The target is an aminoglycoside phosphotransferase from Micromonospora.

Target sequence: MASRHWDLGVEGNLVWRYFPEGRETIARLVADSFEYGTDDDLPPQVLDQFEYYTHVVGPLVYDHLGSRPLDPDLLRRFCAFCRELLAHADAHPGPVAWEIEYHLQMYALYDLDAPKVTEALRAADPELVRIIDQRWPGMAAESTE

Starting minibinder sequence: MSIMDEYIEVLDEILETMNLSRKQRRQVKILRKFIEKLKDKPEQHESLKRHFEFLVDSILESQ

Modelled complex:
Amino acid sequence: MASRHWDLGVEGNLVWRYFPEGRETIARLVADSFEYGTDDDLPPQVLDQFEYYTHVVGPLVYDHLGSRPLDPDLLRRFCAFCRELLAHADAHPGPVAWEIEYHLQMYALYDLDAPKVTEALRAADPELVRIIDQRWPGMAAESTE
Amino acid sequence: MSIMDEYIEVLDEILETMNLSRKQRRQVKILRKFIEKLKDKPEQHESLKRHFEFLVDSILESQ
Repeated sequence: MASRHWDLGVEGNLVWRYFPEGRETIARLVADSFEYGTDDDLPPQVLDQFEYYTHVVGPLVYDHLGSRPLDPDLLRRFCAFCRELLAHADAHPGPVAWEIEYHLQMYALYDLDAPKVTEALRAADPELVRIIDQRWPGMAAESTE
Repeated sequence: MSIMDEYIEVLDEILETMNLSRKQRRQVKILRKFIEKLKDKPEQHESLKRHFEFLVDSILESQ
């Protein structure tokens, strides 16, 4: 029997790809969603897209960005994840784009006003921080240099 | 007063009266900003309502 991968949505598919540490969590959440109310509905789009952040990206990345030593692989994957989502939002303006921007700010970048978090991201991907500054002025802490 | 304005008032009361973690405080401010931005777009109201209910429920449960 082939492994079942439902379409997790744009954000869920990217979380699955970039953060394999969270795949078991995602599988459990998907299974639970069928129990609570999708029996008569089409197979979901299985979760609200923000749940991939609150259950996977936040727990995995949140505490790490404020800690030391940093894991360069995790940071690289997180930055690539953010860039790919922002590229998708740019290519598909409208409701999908604003949801992606909301989810990134709400659940992935909410600590960016902390100097330790911004320092970590600026060292890993200074262009990403510049994009964030242009797109959402005041979101990132100012450079100390 | 619209229902979106009522959500903003609730979020403002939460900010003023509740002992929020740093994460929660930032999340409330982000949601408030998006509600202000999108309140005049009725097609977004169901999504805003879902996010409002989720965040508020999460905060209340943490108390």

All structures here are computed, and the effect of each mutation is inferred from those predictions rather than measured.

In the binder's second helix, Arg26 forms a salt bridge with the target's Asp113 and hydrogen bonds to the backbone of Tyr110 and Met139. Judge the R26E variant: does predicted binding drop? Yes, it drops. The model cannot place the binder reliably, probably because glutamate brings negative charge to an acidic loop.

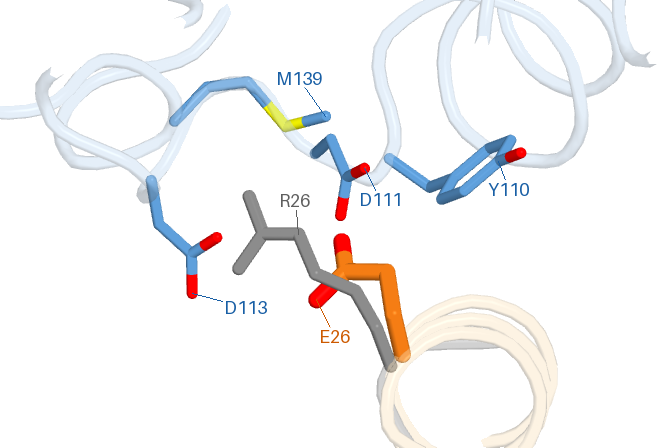
R26E overlaid on the earlier pose near target Tyr110, Asp111, Asp113 and Met139, with the old side chain gray, the new one orange and target residues blue. In every panel, a dashed line is a polar contact in that particular model; the text goes by what most predictions agree on, which may be fewer bonds.

In the binder's third helix, His51 hydrogen bonds to the target's Glu99 and rests against Tyr102. Would H51F, together with R26W at the arginine facing Asp113, be a step backward? Yes, predicted binding worsens, and no dependable pose emerges. Both mutations put bulky rings opposite acidic partners, but their effects cannot be separated.

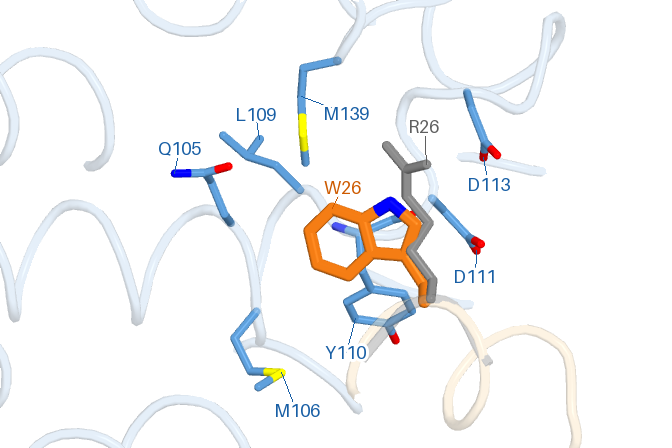
R26W overlaid on the earlier pose near target Tyr110, Asp111, Asp113 and Met139.

Binder Ser47, also in the third helix, touches the target's Trp98 and hydrogen bonds to Glu99. Is S47R bad news for binding? Yes, binding is predicted to suffer, and the docking becomes uncertain. Arginine could complement Glu99 in charge, but may be too large for this spot.

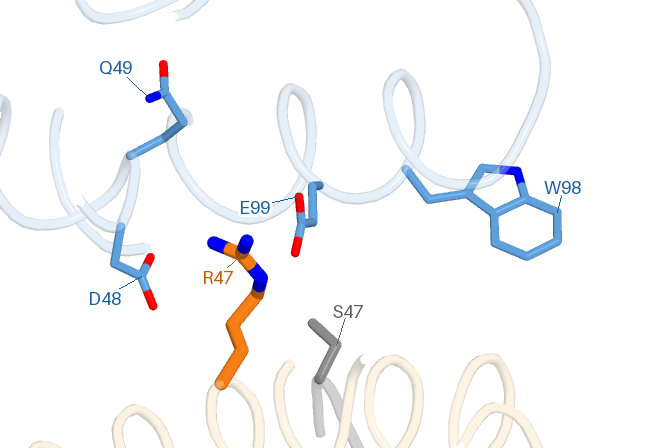
S47R beside target Asp48, Gln49, Trp98 and Glu99.

Binder His51 contacts both Glu99 and Tyr102 on the target. In your opinion, does H51S push predicted affinity up or down? Down, with no trustworthy placement of the binder. Serine is polar, but probably too short to reach both partners.

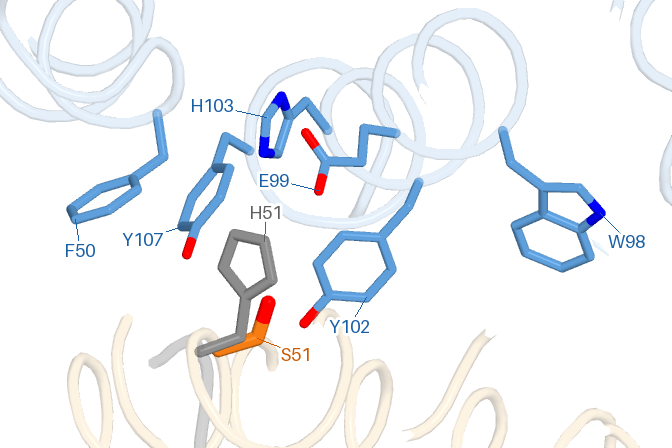
H51S near target Trp98, Glu99, Tyr102 and His103.

Arg22, in the binder's second helix, makes salt bridges with the target's Asp111 and Asp113. Which direction does predicted binding move with R22E? Downward, and the pose is in doubt. As at position 26, reversing the charge likely turns attraction into repulsion.

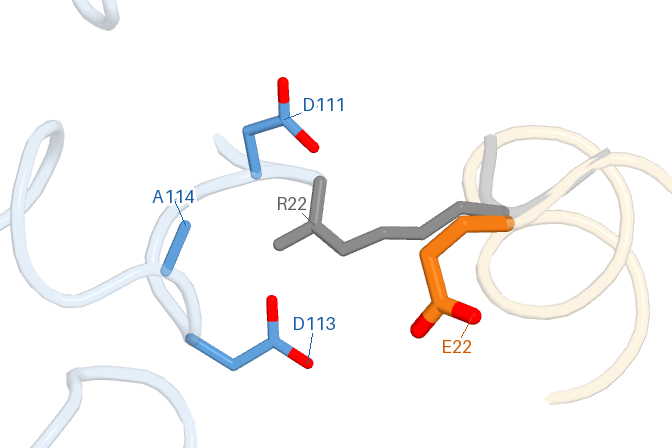
R22E overlaid on the earlier pose near target Asp111, Asp113 and Ala114.

Phe34, in the binder's second helix, lies against the target's Trp98, Tyr102 and Gln105, while His51 bonds to Glu99. What do F34M and H51M together do to the interaction? They loosen it in the prediction, leaving the complex poorly defined. Methionine offers neither a flat ring nor a hydrogen bond donor, and either loss could be responsible.

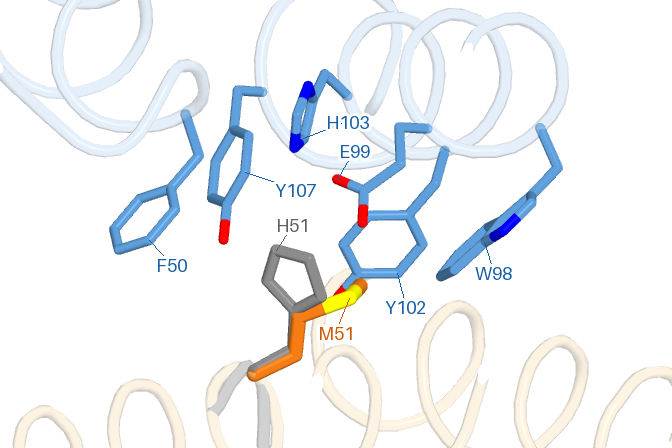
H51M overlaid on the earlier pose near target Trp98, Glu99, Tyr102 and His103.

Binder Leu31, in the second helix, leans on the target's Tyr102. Judge L31W: does modelled binding drop? Yes, it drops, and no convincing arrangement appears. Tryptophan keeps the position hydrophobic but may crowd the tyrosine.

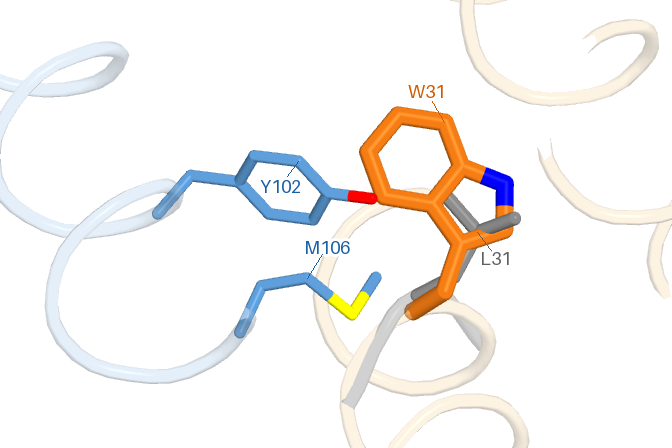
L31W overlaid on the earlier pose near target Tyr102 and Met106.

Return to binder Arg26, which contacts the target's Tyr110, Asp113 and Met139. Would R26K be a step backward? No, it is a predicted step forward, and this variant becomes the working design. Lys26 keeps the Asp113 salt bridge but gives up the other contacts, so the contacts do not explain the gain. Alongside R26E, it suggests that positive charge is what matters most here.

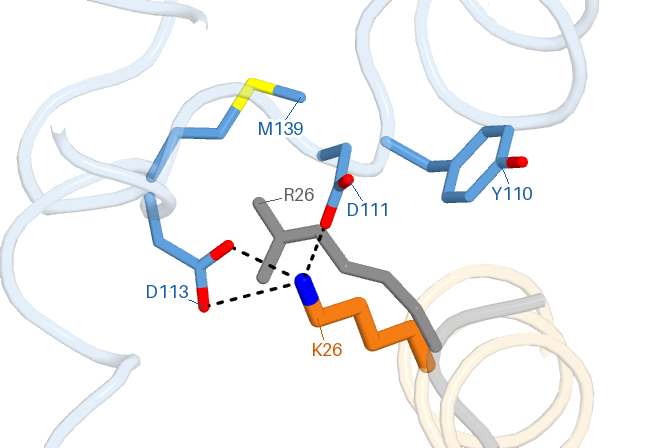
R26K beside target Tyr110, Asp111, Asp113 and Met139.

In this working design, His51 still bonds to the target's Glu99 and touches Tyr102. Is H51K bad news? Yes, predicted binding suffers badly, and the binder's position becomes unreliable. Lysine could in principle pair with Glu99, but charge alone seems insufficient in these surroundings.

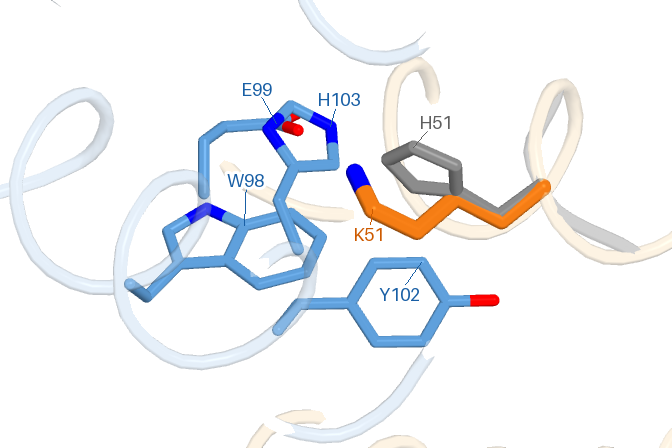
H51K overlaid on the earlier pose near target Trp98, Glu99, Tyr102 and His103.

Lys33, in the binder's second helix, has no lasting target contact, while Gln44, in the third, sits against the target's Pro95 and Trp98. Would you say K33Y with Q44W pushes predicted affinity up or down? Down, without a credible pose. Tryptophan may be too bulky beside Trp98, though the tyrosine could equally be at fault.

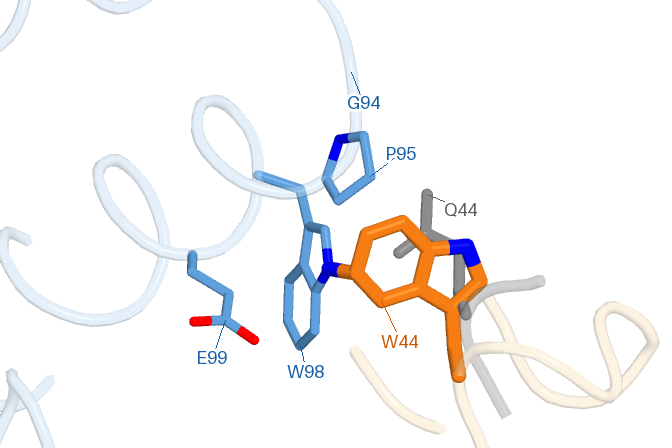
Q44W near target Gly94, Pro95, Trp98 and Glu99.

In the binder's second helix, Gln27 touches the target's Met106, and Phe34 now meets Trp98, Glu101, Tyr102 and Gln105. Which way does predicted binding move with Q27M and F34H? It stays about flat, and the working design is unchanged. Met27 reaches Tyr110 as well as Met106, and binder Lys23 gains a hydrogen bond to target Tyr62, but His34 retains only Trp98 and Tyr102. The gains and losses may cancel.

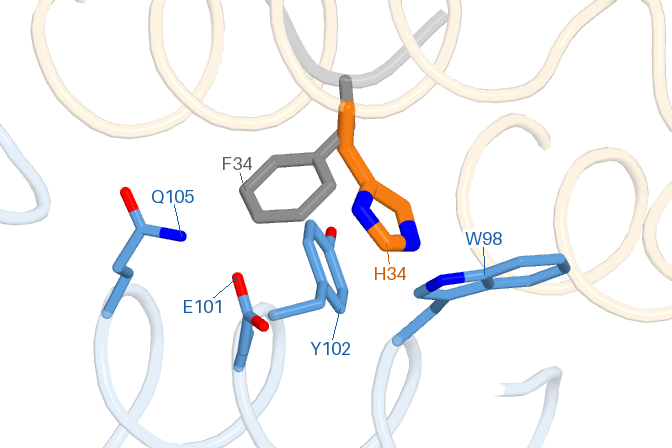
F34H beside target Trp98, Glu101, Tyr102 and Gln105.

Binder Ile30 nestles against the target's Tyr102, Gln105 and Met106, a helical turn from Phe34 and its contact with Trp98. What do I30L and F34R do to the interaction? They are predicted to loosen it, and the model settles on no clear pose. Leucine alters the side chain's shape and arginine puts charge on an aromatic patch, so either could spoil the fit.

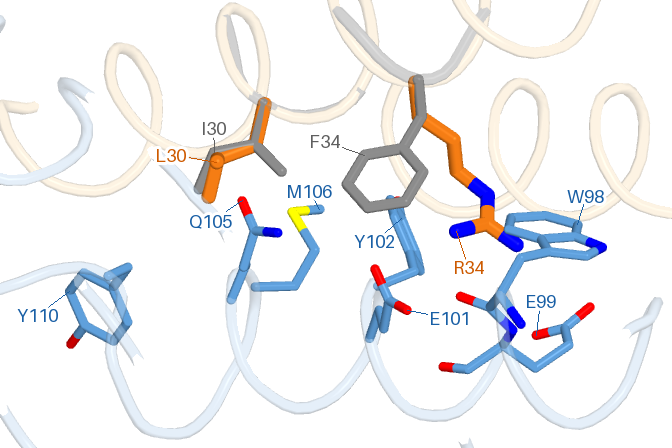
I30L and F34R overlaid on the earlier pose near target Trp98, Tyr102, Gln105 and Met106.

Consider binder His51 again, against the target's Glu99 and Tyr102. Judge H51R: does predicted binding drop? Yes, it drops sharply, and the docking is uncertain. Like lysine, arginine is longer and more flexible than histidine, and it may fit poorly among the present neighbours.

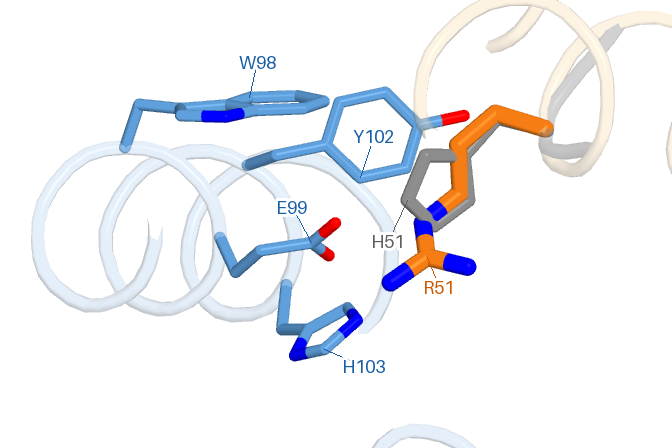
H51R overlaid on the earlier pose near target Trp98, Glu99, Tyr102 and His103.

Phe54, in the binder's third helix, lies against the target's Phe50. Would F54H be a step backward? No, the prediction makes it a step forward, and the mutation joins the working design. His54 still meets Phe50, so a smaller, more polar ring appears to suffice, though that unchanged contact does not account for the improvement.

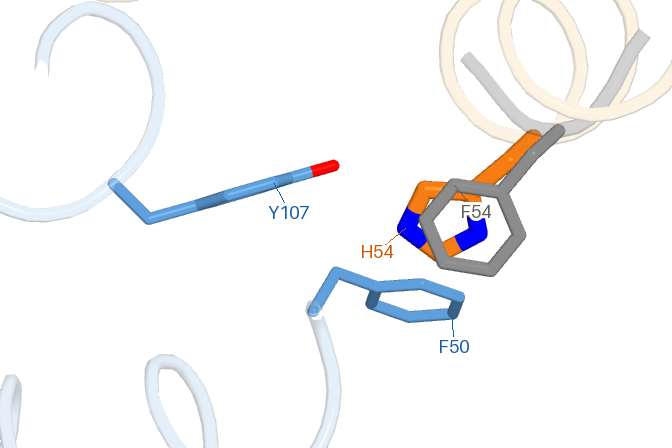
F54H beside target Phe50 and Tyr107.

Binder Lys33 still lacks a steady partner, and Gln44 touches the target's Pro95 and Trp98. Is K33R with Q44N bad news? No, good news: predicted binding rises, and both mutations are kept. Arg33 hydrogen bonds to the target's Gln105, while Asn44 leaves Pro95 but contacts and hydrogen bonds to Trp98. Elsewhere in the binder, Phe34 picks up contact with Glu101 and Gln105, and Ser47 with Trp98, while Lys41 loses touch with Trp98. The added polar bonds may help, but neither mutation can be credited alone.

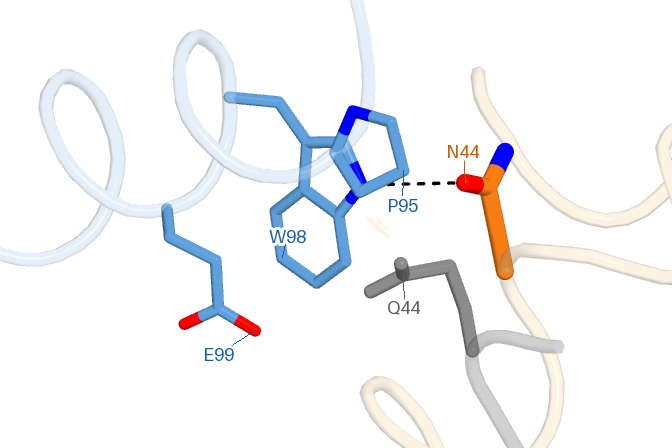
Q44N beside target Pro95, Trp98 and Glu99.

Lys23, in the binder's second helix, rests on the target's Tyr110. Do you think K23W pushes predicted affinity up or down? Down, by a large margin. Trp23 still touches Tyr110, but binder His51 loses its hydrogen bond to Glu99 and Leu55 its contact with Met106. The bulky ring may shift the whole binder, and it also removes positive charge near the acidic loop.

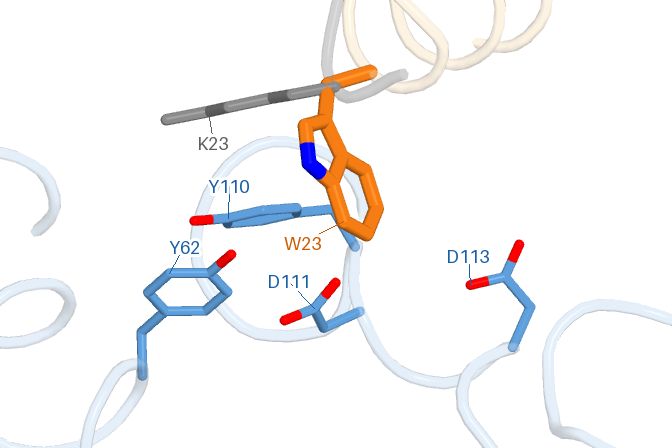
K23W near target Tyr62, Tyr110, Asp111 and Asp113.

Lys41, in a binder loop, now has no persistent target contact. In the third helix, Arg50 forms a salt bridge with the target's Glu99, and His51 bonds to that same glutamate while touching Trp98 and Tyr102. Which direction does predicted binding move with K41E, R50K and H51K? Upward, and all three enter the working design.

Glu41 makes no steady contact. Lys50 pairs with the target's Asp48, while Lys51 forms a salt bridge with Glu99 and keeps the contacts with Trp98 and Tyr102. Binder Gln27 also gains a hydrogen bond to the Met106 backbone. Recall that H51K alone fared much worse earlier. Perhaps it fits now because position 50 no longer competes for Glu99, but several other residues have also changed, so the cause is not isolated.

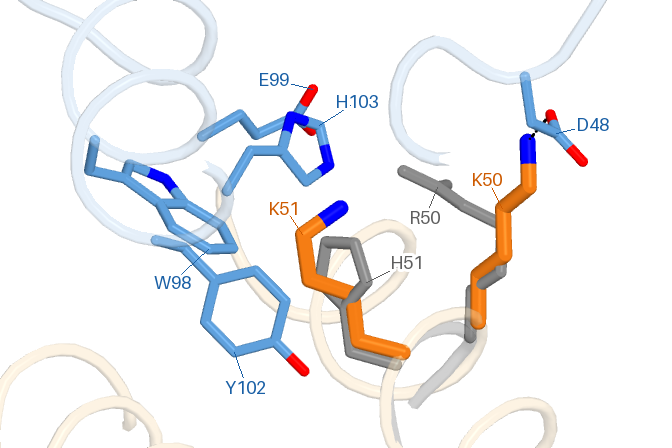
R50K and H51K beside target Asp48, Trp98, Glu99, Tyr102 and His103.

This variant is the best overall, with a confidently modelled interface and predicted binding far better than at the start. It carries R26K, K33R, K41E, Q44N, R50K, H51K and F54H.

Final sequence: MSIMDEYIEVLDEILETMNLSRKQRKQVKILRRFIEKLKDEPENHESLKKKFEHLVDSILESQ

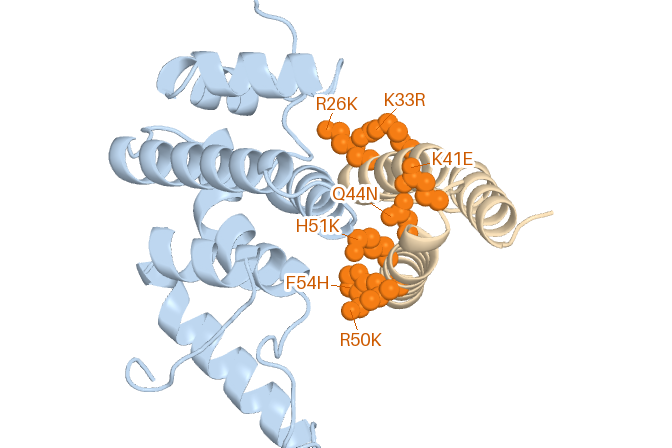
The final complex, with the target pale blue, the binder pale orange and side chains that differ from the start as orange spheres.

So what does this target want from a binder? The predictions favor positive charge facing its acidic residues: Arg22 and Lys26 opposite the target's Asp111 and Asp113, Lys50 opposite Asp48, and Lys51 opposite Glu99. Lysine at 51 is favored only in the company of the later mutations, and without them histidine does better than any replacement tried.

Along the target helix bearing Trp98, Tyr102 and Met106, the predictions favor close hydrophobic packing from binder Ile30, Leu31, Phe34, Leu38, Leu48 and Leu55, though Leu38, Leu48 and Leu55 were never varied. Polar residues complete that surface, with binder Gln27, Arg33, Asn44 and Ser47 hydrogen bonding to the Met106 backbone, Gln105, Trp98 and Glu99, respectively. Histidine at 54 suits the target's Phe50, and lysine at 23 suits Tyr110.

The predictions argue against negative charge at binder positions 22 and 26, tryptophan at 23 or 31, and arginine at 47. Variants that lost the ring at 34 or put large aromatics at 26, 33 or 44 also fared worse, though always with another mutation present.